# Editing a minibinder against a NadR/Ttd14 AAA domain

The target is a NadR/Ttd14 AAA domain-containing protein from a marine sediment metagenome, possibly just one domain of it: MKQLTVNILGGRGVGKTTVAMHAVAELRWLGIPTALNRGIAKFWGEEPAIVSMRVYDGRAWTPHALAELCLDTLTFLVRRRKDYVYPPGIHPDLARQWNDFDEELENMMREGRVRYKSLPGVRASVPYIVKRICEGVGYDR

The starting binder has 66 residues: SMSPESRKELAKLADALRKAKSKADAYAEFRKIVAFLNSAGHEGLAHALNGKDKEQIVERLNRFLS

Backbone model:
């Protein structure tokens, strides 16, 4: 199998970590060695996983930084579902900030000319992510 | 973009990582590389090294420097 790096990006609370964890579980069930990385400076002397999945949350990015991060990767942008329910009692200004960040992130992805697939933070997105990863590593069946 | 002086320093750090003989030495060099990239305004590249082994990291840095 061919090694593949996968980036899961998205705004706060959109479900990107949940989608990533479900995708990791499905890939490991298929027998594809998969690691989930949440942060910088992870380095190991053991054999690398075939799939190295990275989840980034709450970071301030620039178009240039996103281009560097996403070079030669399979990149997903997890968007807030249209029927998203904010926490009860959330201040409207905070909800607006979350929406503004969603837009800002996608704008920076486009400005950085990053190739990505946009999908909602829902369970139904998991089979699609797994299929794209299986194609990327050359997994048959 | 990175200055000629900074590119020379990064090349030196990448070579040191390549030559490291122990896991501990490799990790120390990796941490220097990450710190250098962050200070040089290349945090995206620093994050791009996450989840890779030594050979993959050196290859990625050489592509950046080429």
């Amino acid at each position: 199998m061919k090694q593949l790096t996968v980036n899961i990006l998205g705004g706060r609370g959109v479900g990107k970590t949940t989608v990533a964890m479900h995708a990791v579980a499905e890939l490991r069930w298929l027998g594809i060695p998969t690691a989930l990385n949440r942060g910088i400076a992870k380095f190991w002397g053991e054999e690398p996983a075939i799939v190295s999945m990275r989840v980034y949350d709450g970071r301030a990015w620039t178009p240039h930084a996103l281009a560097e991060l996403c070079l030669d990767t399979l990149t997903f942008l997890v968007r807030r579902r249209k029927d998203y329910v904010y926490p009860p009692g959330i201040h409207p200004d905070l909800a607006r900030q979350w929406n503004d960040f969603d837009e800002e992130l996608e704008n920076m992805m486009r400005e950085g000319r990053v190739r990505y697939k946009s999908l909602p933070g829902v369970r139904a997105s998991v089979p699609y992510i797994v299929k794209r990863i299986c194609e990327g590593v050359g997994y048959d069946r | 973009s990175m200055s000629p002086e900074s590119r020379k320093e990064l090349a030196k750090l990448a070579d040191a990582l390549r030559k490291a003989k122990s896991k501990a030495d490799a990790y120390a060099e990796f941490r220097k590389i990450v710190a250098f990239l962050n200070s040089a305004g290349h945090e995206g590249l620093a994050h791009a090294l996450n989840g890779k082994d030594k050979e993959q990291i050196v290859e990625r840095l050489n592509r950046f420097l080429s």

The site spans a target helix bearing E68 and L69, strands bearing T5, R54 and Y56, and loops bearing F43, W61 and D72. The binder meets it with helices 2, 3 and 4 and their loops. Every structure here, and every gain, loss or tie, is a computational estimate rather than a measurement.

## L45Y

What does L45Y do to binding? It is predicted to weaken it. Leucine in helix 3 rests against the target's E68 and hydrogen-bonds to it through the backbone. With tyrosine, no reliable binding pose emerges, perhaps because the ring fits poorly.

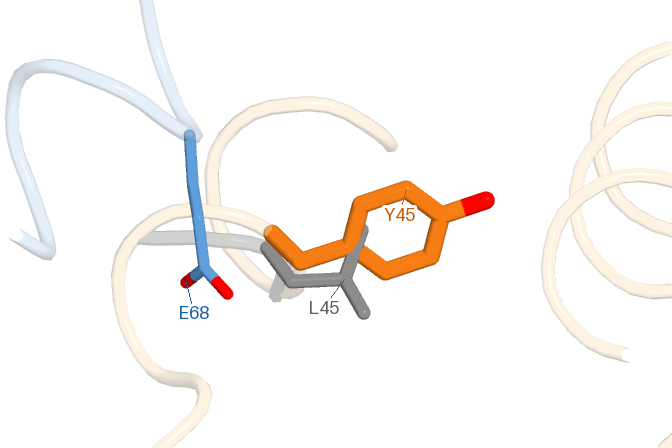
L45Y beside the target's E68, with the old side chain gray, the new one orange and target residues blue. Each close-up shows one of several predicted models, with close polar atoms joined by dashes; a bond that most other predictions lack is treated as absent in the text.

## A46M

Does binding survive A46M intact? No, predicted binding falls sharply. This helix 3 alanine has no consistent target contact, yet methionine leaves the pose uncertain. Lost contacts cannot explain that; the longer side chain may disturb local packing.

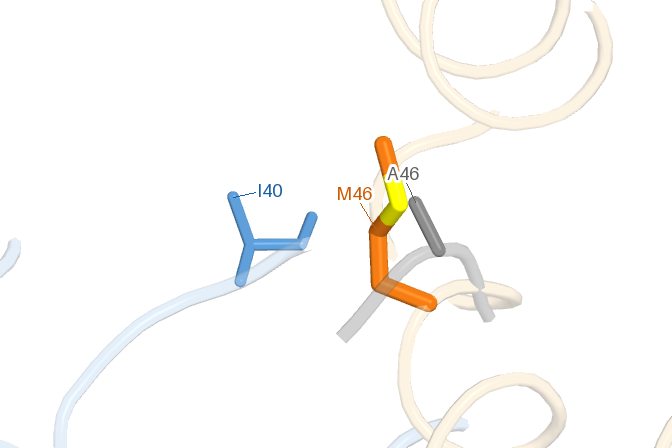
A46M laid onto the earlier design's pose, near the target's I40.

## A48F

Should we worry about A48F? Yes, binding is predicted to worsen. The backbone of this helix 3 alanine hydrogen-bonds to the target's R54. With phenylalanine the binder finds no convincing placement, suggesting that a rigid, nonpolar ring is unwelcome here.

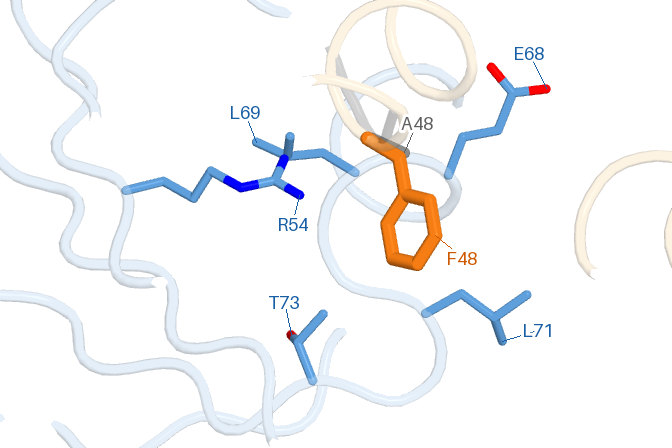
A48F among the target's R54, E68, L69, L71 and T73.

## H47A

Would the binder bind better or worse after H47A? Neither, it should be similar. Histidine in helix 3 lies against the target's Y56, R59 and W61, with backbone bonds to R54 and Y56. Alanine keeps the Y56 bond and the packing on Y56 and W61, so the ring looks dispensable. The edit is not kept.

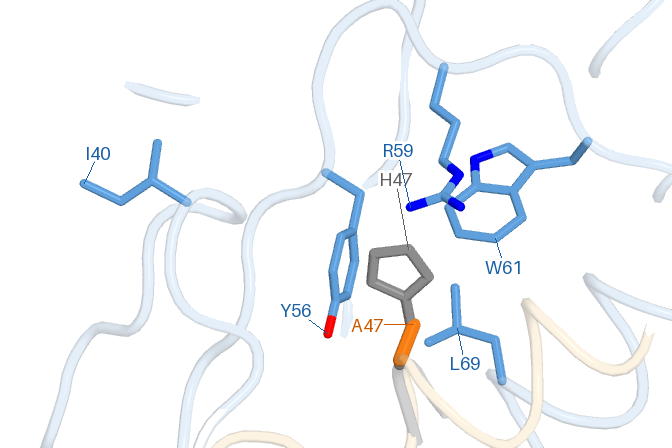
H47A with the target's Y56, R59 and W61.

## E43Y, G44N and R63K

What do E43Y, G44N and R63K do together? They greatly weaken predicted binding. The binder's E43 and G44, in helix 3, only graze the target around A65 and E68, while R63 in helix 4 forms a salt bridge with the target's D72. The variant has no dependable pose. Lysine preserves the charge, so added bulk on helix 3 is a suspect, but no edit is isolated.

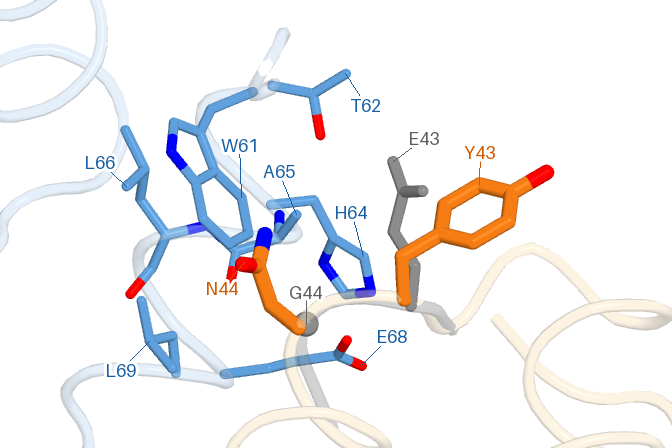
E43Y and G44N laid onto the earlier pose, near the target's A65, E68 and L69.

## L45Y, L49F and R63Q

Does binding survive L45Y, L49F and R63Q? No, it is expected to weaken badly, and the pose is unresolved. L45Y already hurts alone. Here a helix 3 leucine that skims the target's R54 also grows, and glutamine removes the charge that pairs with the target's D72. Either could add to the damage.

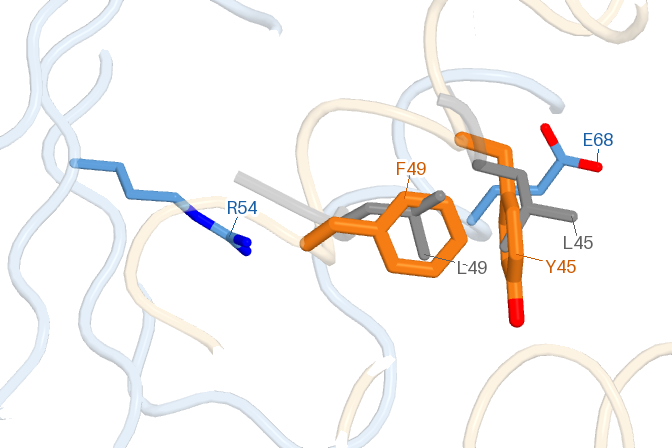
L45Y and L49F laid onto the earlier pose, with the target's R54 and E68.

## K52Q

Is K52Q cause for concern? No, it should enhance binding. In the loop after helix 3, lysine and glutamine both hydrogen-bond to the target's T5, but glutamine plausibly avoids repulsion from the target's nearby R54. The binder's L17 also gains packing on the target's F43, and its H47 a bond to R59. This becomes the best design so far.

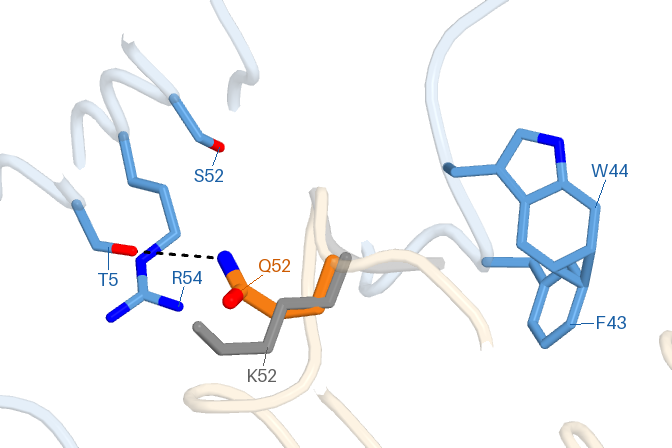
K52Q with the target's T5, S52 and R54.

## L49A

Is binding better or worse after L49A? Much worse, by prediction. This helix 3 leucine only brushes the target's F43 and R54, yet alanine leaves no trustworthy pose. Leucine may matter mainly for supporting the binder's own fold.

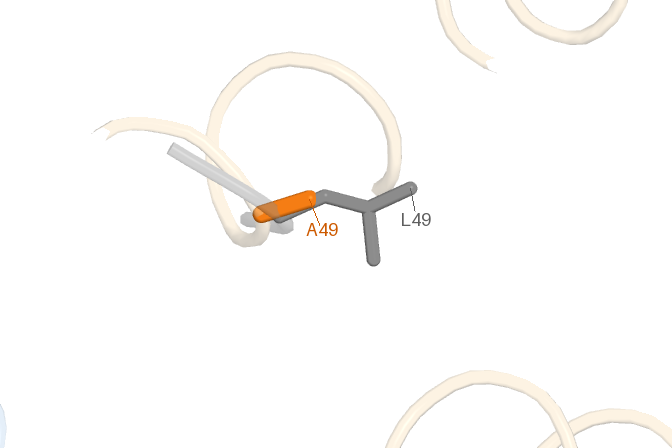
L49A, with no target residue close enough to be drawn.

## N50D

What does N50D do to binding? It is predicted to strengthen it. This loop residue keeps its backbone bond to the target's R54 and trades a hydrogen bond to the K42 backbone for one to Y56. A negative charge probably suits the neighborhood of R54. Although the binder's L17, A26 and F30 lose their packing on the target's F43, N50D joins K52Q in the best design so far.

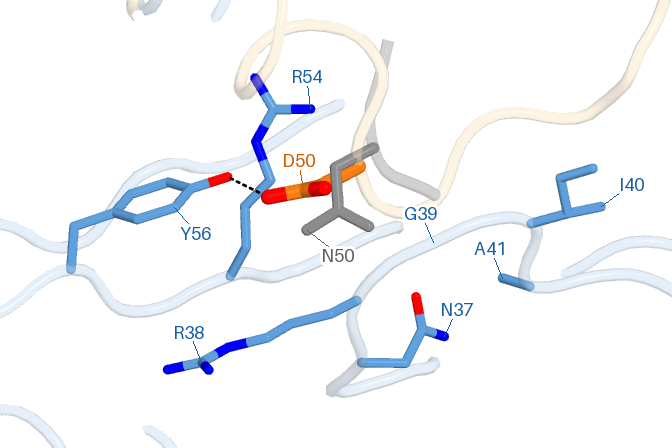
N50D with the target's G39, R54 and Y56.

## A26V, A48L and G51A

Does binding come through A26V, A48L and G51A intact? No, the predicted loss is large. A26 in helix 2 touches the target's W44, while the backbones of A48 and loop residue G51 bond to the target's R54 and S52. With all three enlarged, the pose is in doubt. The loop may need glycine's flexibility, though the blame cannot be assigned.

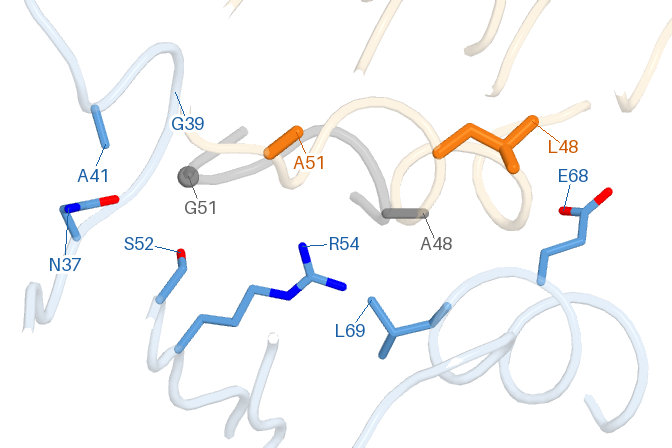
G51A and A48L laid onto the earlier pose, near the target's G39, S52 and R54.

## Y27R, D50N and Q52K

Might Y27R, D50N and Q52K wreck binding? Yes, it is predicted to worsen greatly. In helix 2, tyrosine's faint contact with the target's I40 gives way to arginine packing on F43. The other edits undo both earlier gains. N50 still bonds to the target's Y56 and K52 to T5, but lysine's positive charge sits close to R54. Charge therefore seems to matter beyond those bonds, although Y27R's share is unknown.

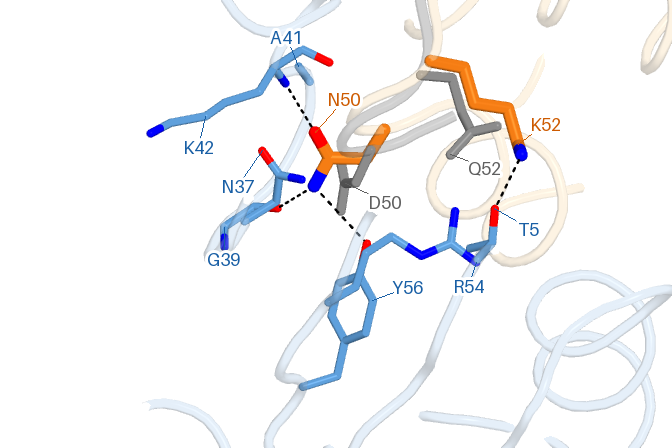
D50N and Q52K with the target's T5, K42, R54 and Y56.

## A48S

Would the binder hold on more or less tightly after A48S? Less tightly, the prediction says. Serine keeps the backbone bond to the target's R54 but adds nothing, and the binder's H47 stops packing on Y56. The serine hydroxyl may be too short to reach a partner.

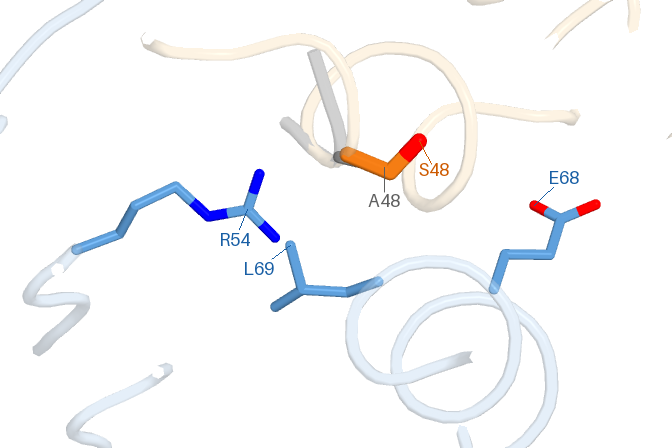
A48S with the target's R54, E68 and L69.

## L45F, A48R and D50H

What comes of L45F, A48R and D50H? Predicted binding drops steeply. F45 retains leucine's contacts with the target's E68. R48 packs on the target's T5, L69 and T73 and bonds to the backbone of L71 and D72, but brings positive charge near R54. H50 gives up the negative charge and the bond to the target's Y56. The binder's H47 and R60 lose contacts too. Unfavorable charge may outweigh arginine's reach, though these effects cannot be separated.

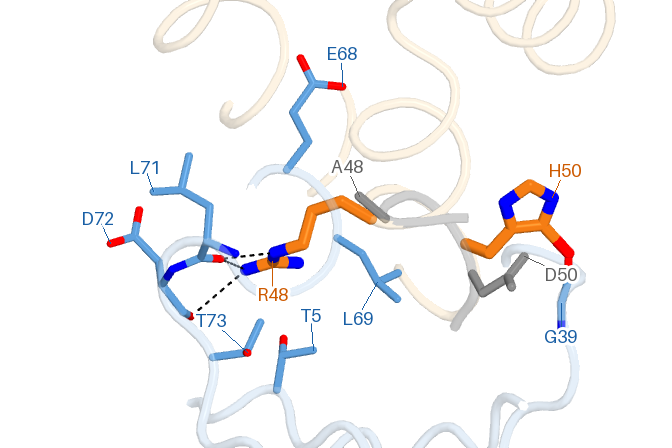
A48R and D50H with the target's T5, G39, L69, L71, D72 and T73.

## Q56F

Does binding survive Q56F intact? No, it weakens in the model. Glutamine in helix 4 lightly touches the target's Q3; phenylalanine grazes T5 instead. The binder's G51 even gains a backbone bond to the target's N37, so the contacts explain little. A greasy ring may simply be a poor match for these polar neighbors.

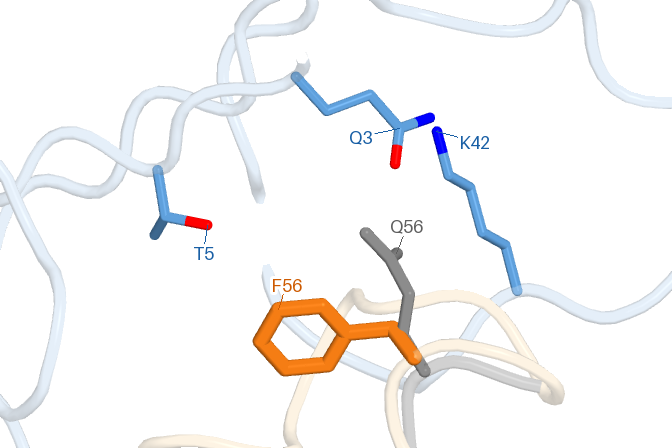
Q56F near the target's Q3, T5 and K42.

## D53A

Should D53A worry us? Yes, binding is expected to suffer. This loop aspartate has no steady partner on the target. Alanine brushes the target's F43, and the binder's A26 and K54 gain packing there, which does not account for a loss. Aspartate may help by stabilizing the start of helix 4.

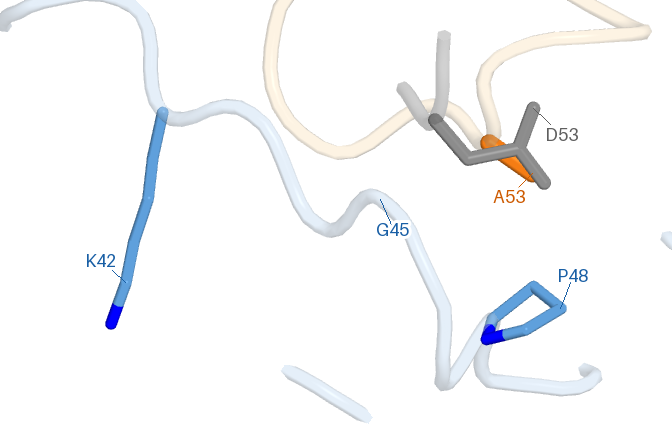
D53A near the target's K42, G45 and P48.

## K23L, A26E and R60Y

Better or worse after K23L, A26E and R60Y? Far worse, in the prediction. K23 and A26 in helix 2 lie against the target's W44, and R60 in helix 4 bonds to the backbone of its E68. No credible pose remains. Placing an acid against tryptophan or removing arginine's hydrogen-bond donors could each contribute.

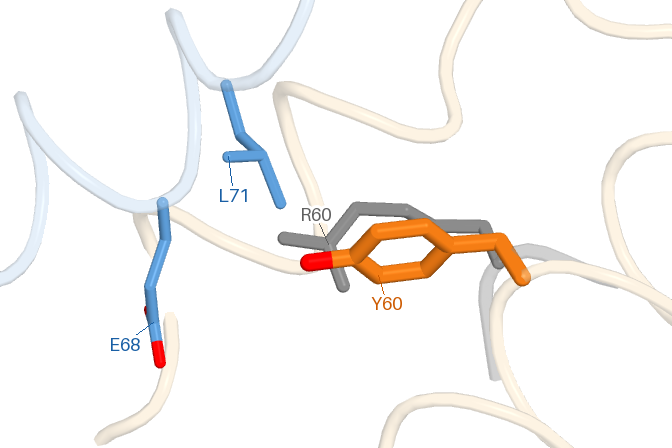
R60Y laid onto the earlier pose, with the target's E68 and L71.

## A26H

What does A26H do to binding? Nothing notable; predicted binding holds steady. Histidine keeps alanine's contact with the target's W44 and adds F43. This spot on helix 2 appears to have room for a ring without rewarding it, and alanine stays.

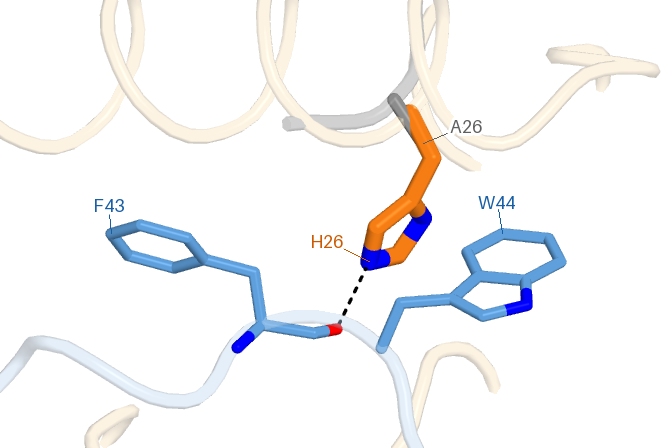
A26H against the target's F43 and W44.

## F30M, A48N and K54H

Does binding survive F30M, A48N and K54H? Yes, and it is predicted to improve. M30 in helix 2 touches the target's I40 more lightly than phenylalanine does, and H54 in helix 4 keeps lysine's packing on W44. N48 retains the backbone bond to the target's R54, packs on L69 and hydrogen-bonds to the backbone of E68, L69 and L71.

Elsewhere, the binder's G44 gains a backbone bond to L69, its Q56 packs on Q3, and its R60 switches from E68 to T5 as Q52 lets go of T5. Asparagine seems well suited, being longer than serine, polar unlike phenylalanine or leucine, and uncharged unlike arginine. Still, it is not tested alone, and all three edits enter the best design so far.

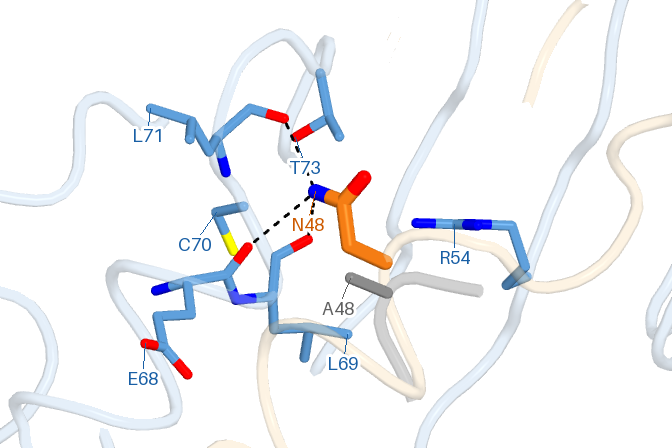
A48N with the target's R54, E68, L69 and L71.

## G44L, Q56Y and F64L

Could G44L, Q56Y and F64L spoil binding? Yes, a large decline is predicted, with no clear pose. The binder's G44 bonds backbone to backbone with the target's L69, an approach leucine could obstruct. In helix 4, Q56 bonds to the target's Q3 and F64 packs on L71. Tyrosine echoes the unfavorable Q56F, but any of these edits could be responsible.

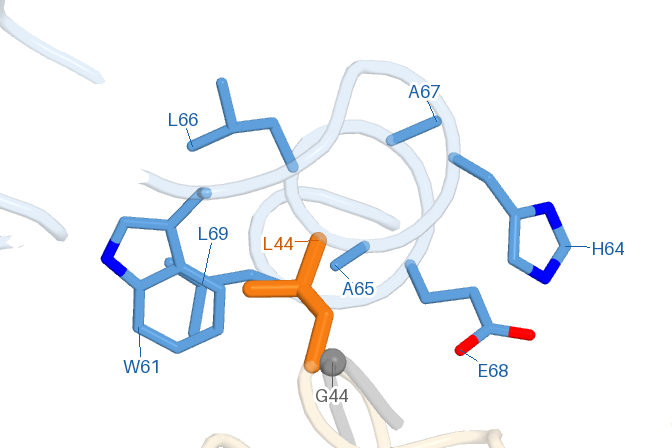
G44L laid onto the earlier pose, near the target's A65, E68 and L69.

## What this target wants

The best design overall carries F30M, A48N, N50D, K52Q and K54H. Its predicted binding is far better than the start's, and its interface is modelled with confidence: SMSPESRKELAKLADALRKAKSKADAYAEMRKIVAFLNSAGHEGLAHNLDGQDHEQIVERLNRFLS

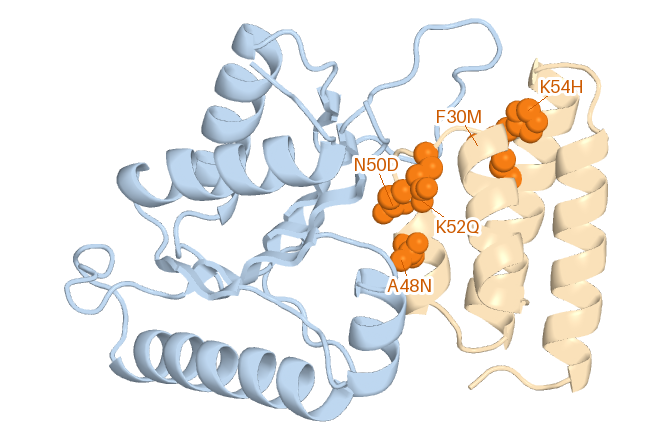
The final complex, with the target pale blue, the binder pale orange and side chains that differ from the start as orange spheres.

The predictions favor an interface built on helix 3 and the following loop, whose backbone bonds to the target's G39, S52, R54, Y56, E68 and L69. Near the target's R54, they prefer aspartate at binder position 50 and neutral glutamine at 52. Asparagine at 48 reaches the target's backbone, though its support comes from a combined trial.

Around that center, the favored binder keeps L45 against the target's E68, along with A46, L49 and D53, which seem to matter despite little direct contact. Its Q56, R60 and R63 supply polar partners for the target's Q3, T5 and D72, while F64 covers L71 and K23, A26 and H54 meet W44. Binder positions 26 and 47 tolerate histidine or alanine.

The predictions argue against positive charge near the target's R54, aromatic rings at binder positions 45, 48 and 56, and, more tentatively, replacing the binder's G44 or G51. Extra contact with the target's F43 brings no consistent benefit.